# Side-chain changes in a minibinder against a Nocardioides M23 metallopeptidase

The target is an M23 family metallopeptidase from Nocardioides.

Target sequence: MTINHLARRKFTPAQLLALARDNARARWRRGRAVVPVRSSDGVTPYPTTYPYGVKSSAYAAGRHTGEDHACPVGSLAVATAPGTVEYAGPASARWGSAYGNQVIVRTADNRYDYAHNHLSSWKVSAGQKVQPGDVLGLTGATGNVTGPHSHFEARAAGGRYGSDVHPIRVKVNGPARRARLAKAKK

Starting binder sequence: MKKELKEFIEKYKRYVAENFPDAGAPIRDLKKSAKDPEQRELIMEGFGLTKEQFDEFLKELER

Backbone model:
């Protein structure tokens, strides 16, 4: 197995992050999923390792209300949709201490709030506008967790615990995804 | 394809071992939820796996 060190030497860390951001924006425009967690250099997306909706008595809602992305502490939490930061800081009172440090984004269409949870730090402020791929913070293991991961959760805008929706709503272009959901529902 | 799915399964197993006192519990919960066709579709969509990949994933969790 050969690592292509020459390709990596052609880009600075800042250039790699910009390329990852530009790719995320292009994916959003094409109606493709934007993964909310990437490696610290921006290159490698970390896939979902525990999905939304799995039923379990371990959760007060009776189900996993978001999706988890296993990742090293210090990975990048990145915006998956255009929006405005509603909150960035330690666990908010509305979401609860179990979520740990978080960044919450209100989608530009005002339909959804989505949160990156268990963060080690945040790099944005409330009121800040974001686009897909923009770095929101660094992942961690804060709140009620035993191992490092990001818990990515989407809710109806302004919603409380239990108003969660499938995270796909804020990972792909909304109109195209909504059309697919309406068709699947019959 | 096969290599990428294998790497995903390894990441999944590490995640459950690190984040659950009983790593078997989330696996059992996943399998139970996947018996309902609507939940199965949501789970596959969440993982980003095809039907064939998801069937292979569940099979590998039996080992």
């Amino acid at each position: 197995m050969t690592i292509n060190h020459l390709a990596r030497r052609k880009f600075t860390p800042a250039q790699l992050l910009a390329l990852a951001r530009d790719n995320a924006r292009a994916r959003w425009r094409r109606g493709r999923a934007v993964v909310p967690v990437r490696s610290s250099d921006g290159v490698t997306p970390y896939p979902t390792t525990y999905p939304y909706g799995v039923k379990s008595s371990a959760y007060a809602a009776g189900r996993h209300t978001g999706e988890d992305h296993a990742c090293p502490v210090g990975s990048l939490a990145v915006a998956t949709a255009p929006g405005t930061v509603e909150y960035a800081g330690p666990a908010s009172a509305r979401w609860g201490s179990a979520y740990g440090n978080q960044v919450i984004v209100r989608t530009a269409d005002n339909r959804y709030d989505y949160a990156h949870n268990h963060l080690s730090s945040w790099k944005v402020s409330a009121g800040q506008k974001v686009q897909p791929g923009d770095v929101l913070g660094l992942t961690g293991a804060t709140g009620n967790v035993t191992g490092p991961h990001s818990h990515f959760e989407a809710r109806a805008a302004g919603g409380r615990y239990g108003s969660d929706v499938h995270p796909i709503r804020v990972k792909v272009n909304g109109p195209a995804r909504r059309a697919r959901l309406a068709k699947a529902k019959k | 394809m096969k290599k990428e799915l294998k790497e995903f399964i390894e990441k999944y197993k590490r995640y459950v071992a690190e984040n659950f006192p009983d790593a078997g519990a989330p696996i059992r919960d996943l399998k139970k939820s996947a018996k309902d066709p609507e939940q199965r579709e949501l789970i596959m969509e969440g993982f980003g796996l095809t039907k064939e990949q998801f069937d292979e994933f569940l099979k590998e969790l039996e080992r």

Every structure and every judgement of binding below comes from computational prediction, not from measurement.

## The first and third helices

The first mutant changes the binder's phenylalanine 8 to alanine, leucine 42 to isoleucine and glutamate 45 to lysine. It comes out far behind its parent, the starting design, in the prediction. In the parent, Phe8 only grazes target Thr48, Leu42 rests on target His166, and Glu45 lies against target Ile168 while forming a salt bridge with target Arg177. A lysine could repel that arginine, but the mutant has no reliable placement in which to check this.

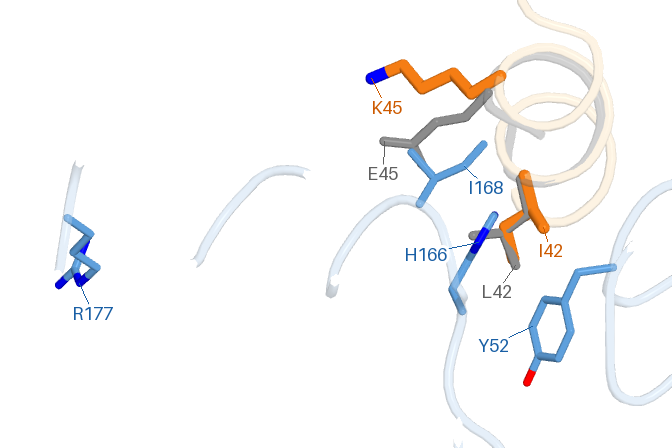
Leucine 42 to isoleucine and glutamate 45 to lysine near target His166, Ile168 and Arg177, with old side chains gray, new ones orange and target residues blue. Throughout, dashed lines are the polar contacts of just the one model drawn; the text counts only contacts that most of the models share.

Changing phenylalanine 8 to leucine, tyrosine 15 to leucine, glutamate 45 to valine and phenylalanine 47 to tyrosine makes the modelled interaction much weaker. The parent's Tyr15 packs against target Thr49, Tyr50, Asp68, Ala70 and His149 and hydrogen-bonds to Asp68, which a leucine side chain cannot do. Its Phe47 covers target Thr48, Thr49 and Pro51. The mutant's position is uncertain, and no single mutation can be blamed.

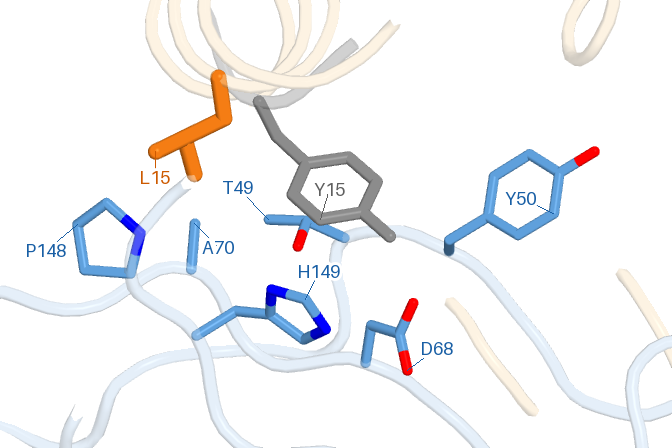
Tyrosine 15 to leucine, superposed on the parent's pose, with target Thr49, Tyr50, Asp68, Ala70 and His149.

On its own, phenylalanine 8 to alanine is expected to hurt. Phe8's marginal contact with target Thr48 does not explain this, and the mutant cannot be placed with confidence. A large hydrophobic side chain here may support the binder's own fold.

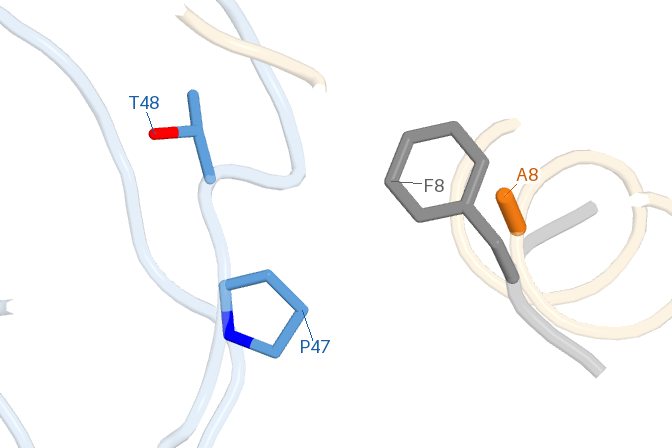
Phenylalanine 8 to alanine beside target Pro47 and Thr48.

## The second helix and the loop around target Tyr50

The next mutant takes glutamate 18 to asparagine, proline 26 to lysine, leucine 30 to alanine and isoleucine 43 to valine. The prediction puts it far behind the parent. Before mutation, the Glu18 backbone hydrogen-bonds to target Thr146, Pro26 sits on target Tyr50, and Leu30 and Ile43 both meet target Pro51. Shortening that pair could loosen the hydrophobic packing around Pro51, though no dependable pose emerges to confirm it.

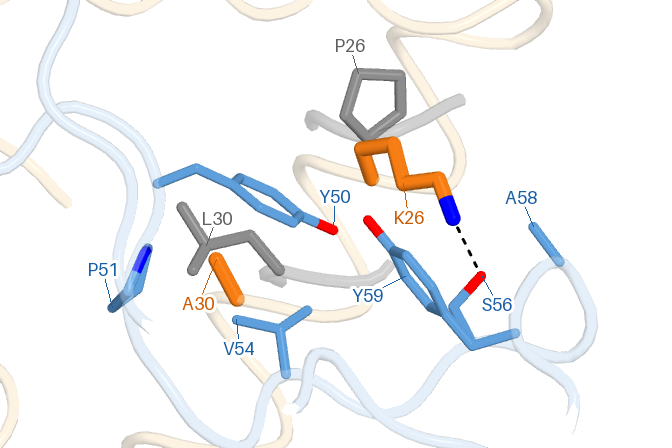
Proline 26 to lysine and leucine 30 to alanine near target Tyr50, Pro51 and Val54.

Aspartate 29 to methionine, leucine 42 to aspartate and phenylalanine 47 to lysine together weaken the modelled interaction greatly. The parent's Asp29 hydrogen-bonds to target Ser56, a role methionine fills poorly. The other mutations put charges where hydrophobic side chains meet target His166 and Pro51. Any of these could contribute, as the mutant's arrangement is unresolved.

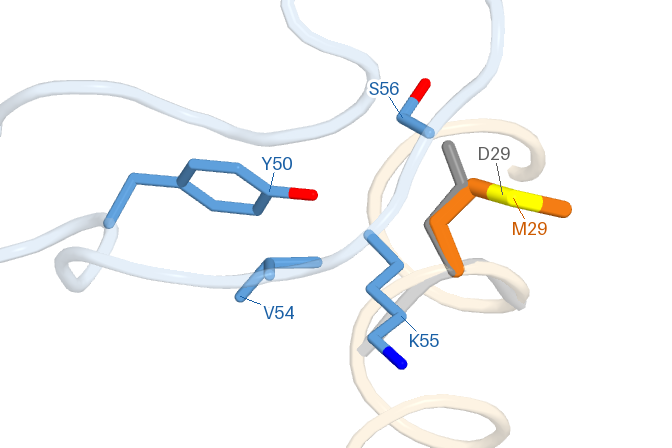
Aspartate 29 to methionine, overlaid on the parent's pose, with target Val54, Lys55 and Ser56.

Proline 26 to alanine is expected to help, and this mutant becomes the parent. Like the proline, Ala26 packs against target Tyr50 and hydrogen-bonds to it through the backbone. The differences lie elsewhere: binder Val16 and Phe20 now reach Tyr50, and Lys11 meets target Ala70. Meanwhile Asp29 stops packing on target Ser56, and Ser33 and Gln39 let go of target Lys55. Removing the rigid proline ring may let the binder close more snugly around Tyr50.

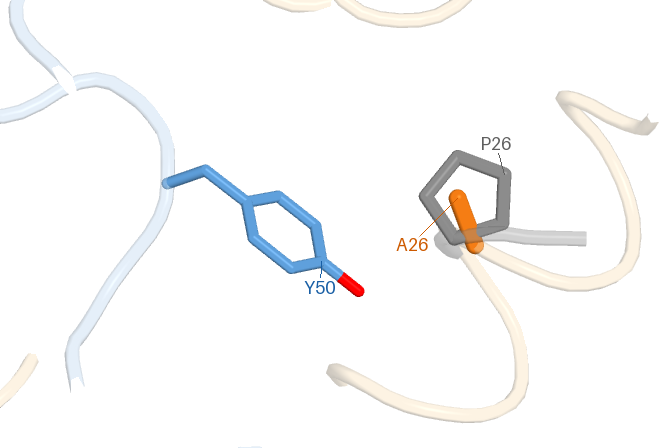
Proline 26 to alanine beside target Tyr50.

With tyrosine 12 to phenylalanine, serine 33 to asparagine and glutamine 39 to methionine, the modelled interaction gets stronger, and all three mutations are carried forward. In the first helix, Phe12 keeps the tyrosine's contact with target Tyr50 but not with Thr49. Asn33, longer than serine, still touches target Val54 and also reaches Lys55, hydrogen-bonding to its backbone. In the third helix, Met39 settles on target Gly53, which the glutamine only brushed. Asp29 again packs against target Ser56, although the binder loses a salt bridge from Glu38 to target Arg169 and a backbone-to-backbone bond from Gly46 to target Thr48. A closer fit along target Gly53 to Ser56 plausibly explains the gain, but the mutations' shares cannot be separated.

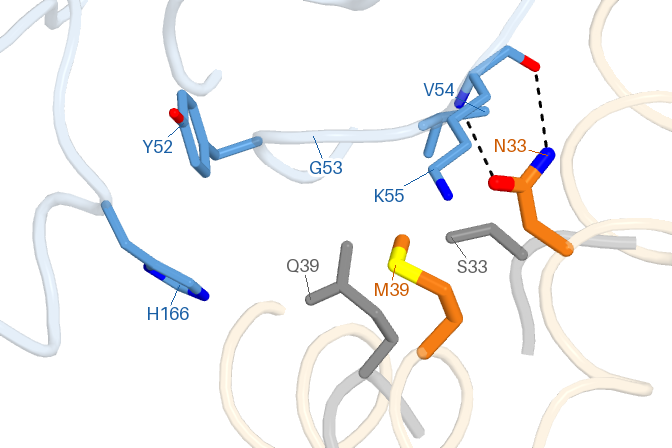
Serine 33 to asparagine and glutamine 39 to methionine along target Gly53, Val54 and Lys55.

## Side chains around target Thr49, Tyr50 and Pro51

Phenylalanine 47 to tyrosine comes out far behind in the prediction. The ring still packs against target Thr49 and Pro51, and it adds a contact with Thr48 and a hydrogen bond to the Thr49 backbone, so the contacts alone do not account for the loss. Perhaps the site has little room for a hydroxyl, or burying one costs more than the bond repays. An extra hydrogen bond does not guarantee a better design.

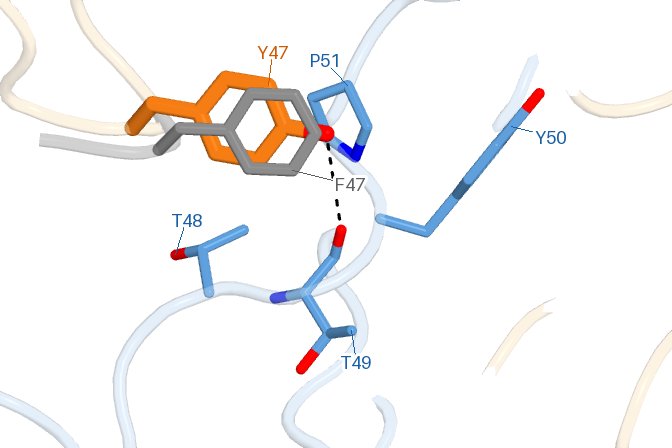
Phenylalanine 47 to tyrosine among target Thr48, Thr49 and Pro51.

Mutating phenylalanine 20 to tryptophan, leucine 30 to methionine and asparagine 33 to methionine is expected to hurt badly. In the parent, Phe20 reaches from a binder loop to target Tyr50, Leu30 rests on target Pro51, and Asn33 bonds to the backbone of target Lys55. Tryptophan might crowd Tyr50, and methionine lacks asparagine's amide. Without a trustworthy pose, both ideas remain conjecture.

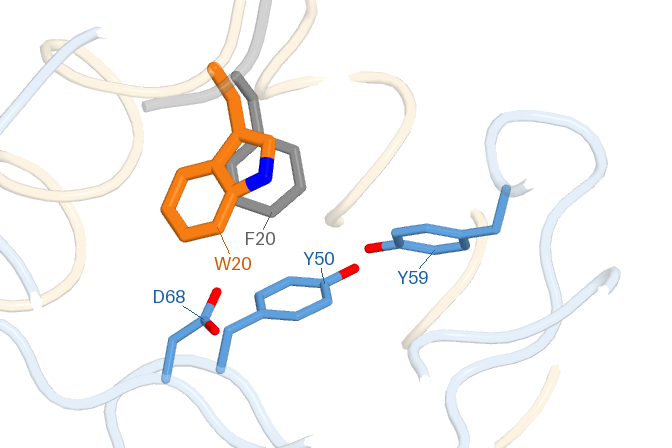
Phenylalanine 20 to tryptophan, set on the parent's pose, with target Tyr50, Tyr59 and Asp68.

For lysine 11 to phenylalanine, aspartate 29 to histidine and phenylalanine 47 to methionine, the modelled interaction is much weaker. The mutations alter Lys11's contact with target Thr49, replace the carboxylate bonded to target Ser56, and remove the flat ring from target Pro51. The mutant finds no well-defined position, leaving their separate effects unknown.

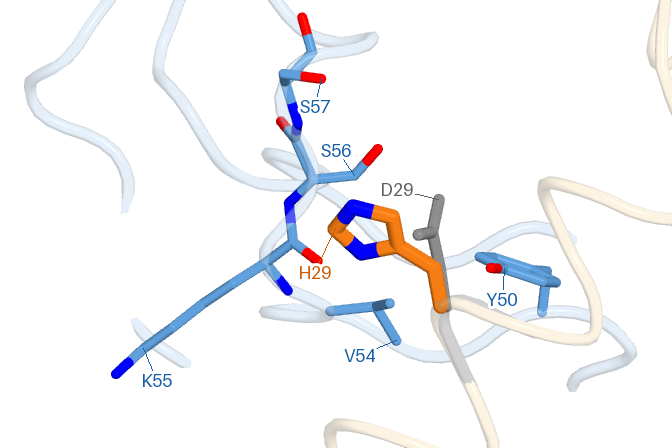
Aspartate 29 to histidine, superposed on the parent's pose, near target Lys55, Ser56 and Ser57.

## Target Tyr52, His166 and the stretch from Ser56 to Ala58

A mutant combining phenylalanine 20 to methionine, alanine 25 to lysine, leucine 42 to methionine and glycine 46 to serine comes out ahead in the prediction and replaces the parent. Met20 preserves the contact with target Tyr50. Where Ala25 had no lasting partner, the long Lys25 hydrogen-bonds to target Ser57 and lies against Ala58. Met42 retains the leucine's contact with target His166, adds a backbone hydrogen bond to it, and extends to target Tyr52.

Ser46 keeps the remaining hydrogen bond between glycine's backbone and target Thr48. It also packs against target Pro51 and Tyr52 and hydrogen-bonds to the Tyr52 backbone and to target Glu67. A small hydroxyl side chain seems well suited to this spot, where polar partners are close at hand, though the gain belongs to the four mutations together.

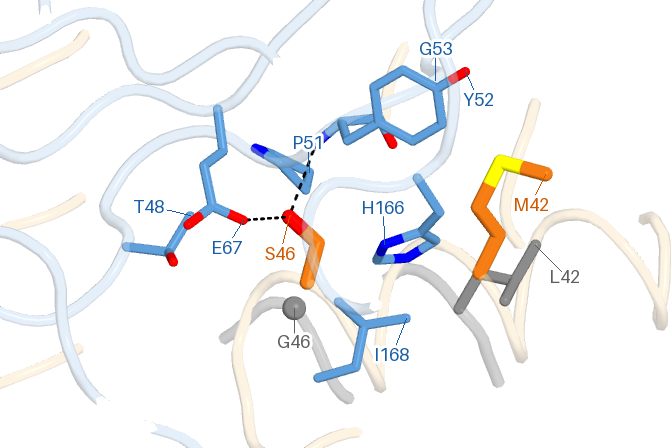
Glycine 46 to serine and leucine 42 to methionine with target Thr48, Pro51, Tyr52, Glu67 and His166.

Phenylalanine 12 to isoleucine, asparagine 19 to aspartate, methionine 20 to leucine and aspartate 29 to arginine are expected to hurt severely. The parent's Phe12 and Met20 both touch target Tyr50, and branched replacements may fit its ring less well. Asn19 hydrogen-bonds to the backbone of target Gly147, and aspartate lacks its amide donor. Arginine brings bulk and the opposite charge to the site by target Ser56. No convincing pose is available to distinguish these explanations.

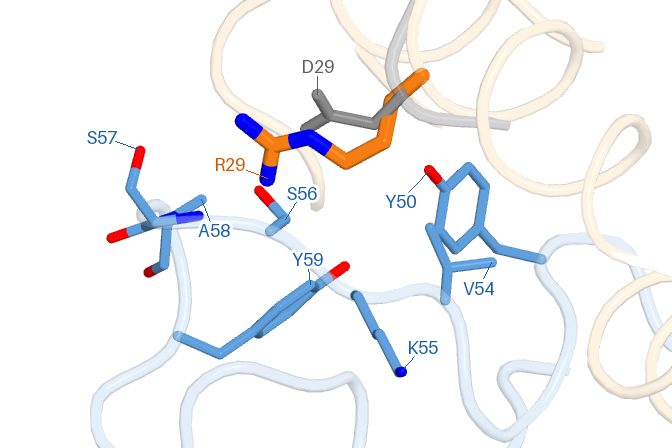
Aspartate 29 to arginine, overlaid on the parent's pose, near target Lys55, Ser56, Ser57 and Ala58.

## Contacts across the three helices

Changing phenylalanine 8 to methionine, tyrosine 15 to leucine, leucine 30 to isoleucine and glutamate 45 to aspartate leaves the modelled interaction about the same, so the parent stays. The binder shifts, however. Leu15 abandons the tyrosine's site by target Asp68 and His149 for target Tyr46 and Pro47. Met8 also packs against target Pro47, while Ile30 stays on target Pro51. Asp45 trades target His166 and Ile168 for a salt bridge with Arg169. Binder Phe12 and Val16 slide from target Tyr50 to Thr49, and Asn19 moves from target Gly147 to Ala70. The new contacts apparently offset the old, so Tyr15 is not indispensable in every pose.

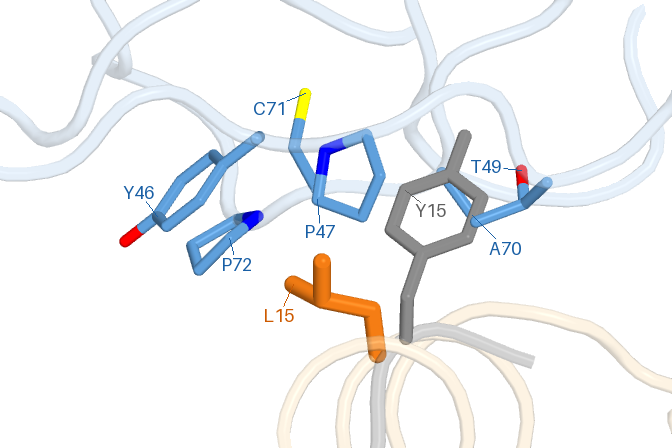
Tyrosine 15 to leucine, with the parent laid onto the mutant's pose, near target Tyr46, Pro47, Thr49 and Ala70.

The prediction places lysine 25 to alanine, methionine 39 to glutamine and isoleucine 43 to leucine behind the parent. Ala25 gives up target Ser57 and Ala58, and Gln39 merely skims target Gly53 and Lys55, where methionine packed. Leu43 holds target Pro51 but loses Val54. Each mutation thins the contact along the same target loop, which probably explains their combined cost.

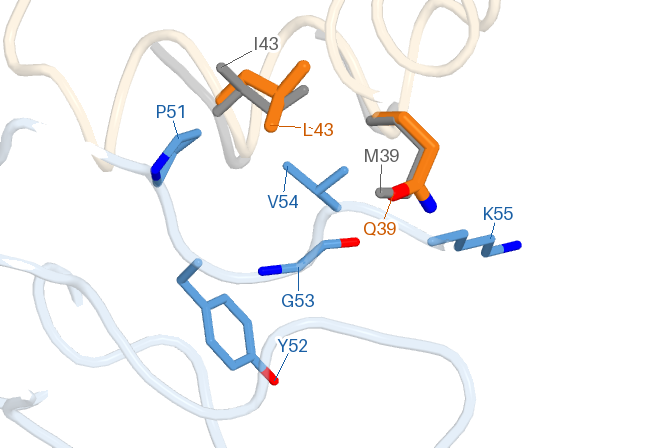
Isoleucine 43 to leucine and methionine 39 to glutamine with target Pro51, Gly53, Val54 and Lys55.

With asparagine 19 to serine, alanine 26 to isoleucine, asparagine 33 to tyrosine and phenylalanine 47 to methionine, the modelled interaction weakens sharply. The binder adopts a different pose. Ser19 leaves target Thr146 and Gly147 for Pro72, and Ile26 leaves target Tyr50 for Ala70. Tyr33 packs against target Tyr50, Pro51 and Val54 but lacks the bond to Lys55, while Met47 moves to target Pro47. Added bulk at binder positions 26 and 33 may be incompatible with the original fit.

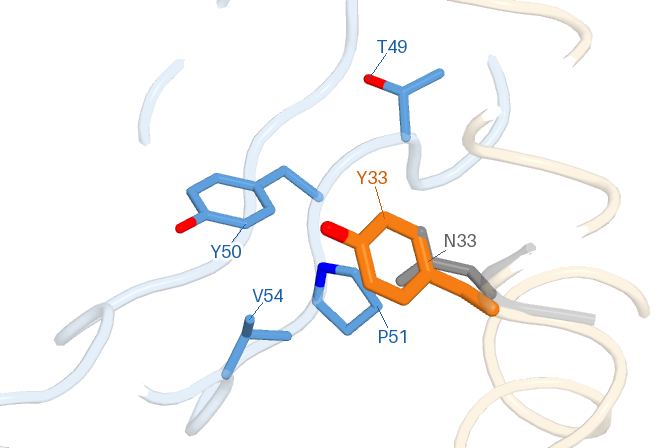
Asparagine 33 to tyrosine, with the parent laid onto the mutant's pose, near target Tyr50, Pro51 and Val54.

Phenylalanine 12 to tyrosine, glutamate 45 to aspartate and phenylalanine 47 to alanine come out far behind in the prediction. Tyr12 still meets target Tyr50, and Asp45 again exchanges target His166 and Ile168 for a salt bridge with Arg169. Ala47 makes no sustained contact where phenylalanine covered target Thr48, Thr49 and Pro51. Losing that ring is the likeliest cause, since Tyr12 occurs in the starting design and Asp45 in a neutral mutant.

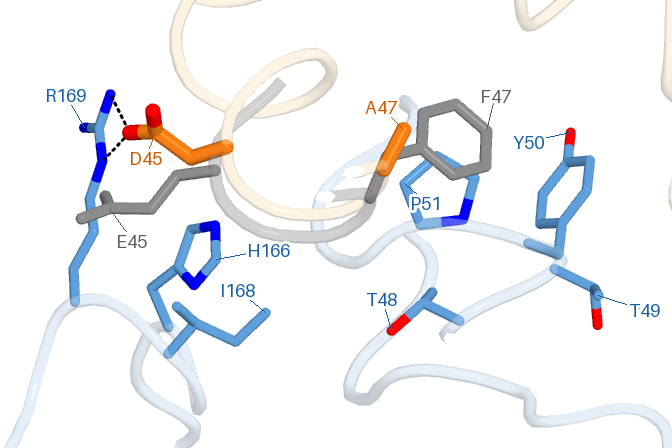
Glutamate 45 to aspartate and phenylalanine 47 to alanine with target Thr48, Thr49, Pro51, His166, Ile168 and Arg169.

## The interface as a whole

The best design carries Phe12, Met20, Lys25, Ala26, Asn33, Met39, Met42 and Ser46 in place of the starting residues. It comes out far ahead of the start in the prediction, with a confidently modelled interface.

Final binder sequence: MKKELKEFIEKFKRYVAENMPDAGKAIRDLKKNAKDPEMREMIMESFGLTKEQFDEFLKELER

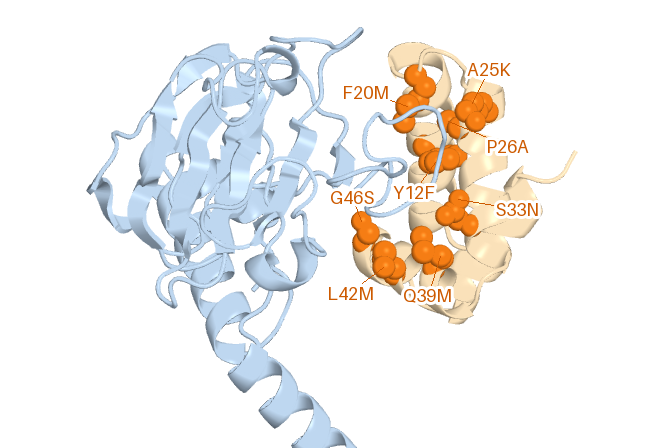
The whole final complex, with the target pale blue, the binder pale orange and side chains that differ from the start as orange spheres.

The predictions favor a binder that wraps the target's loop from Thr48 to Ala58. Target Tyr50 is surrounded by binder Phe12, Tyr15, Val16, Met20 and a small Ala26, and target Pro51 by the hydrophobic Leu30, Ile43 and Phe47. Phenylalanine at binder position 47 is the clearest preference: every mutant replacing it falls far behind, including tyrosine alone. Among the mutations kept, only Ala26 shows its benefit in isolation.

Around this core, the favored design uses polar side chains that reach specific partners: Tyr15 to target Asp68, Asn19 to the backbone of target Gly147, Lys25 to target Ser57, Asp29 to target Ser56, Asn33 to the backbone of target Lys55, and a small Ser46 to target Glu67 and the Tyr52 backbone. Flexible methionines at binder positions 39 and 42 cover target Gly53, Lys55, Tyr52 and His166, with binder Glu45 lying against target His166 and Ile168.

The predictions argue against changing the binder's Phe47 or shrinking its Phe8 to alanine. More tentatively, because these mutations appear only in combination, they disfavor bulky residues at binder positions 26 and 33, replacing Asp29 or Asn19, and shortening the side chains that meet target Pro51.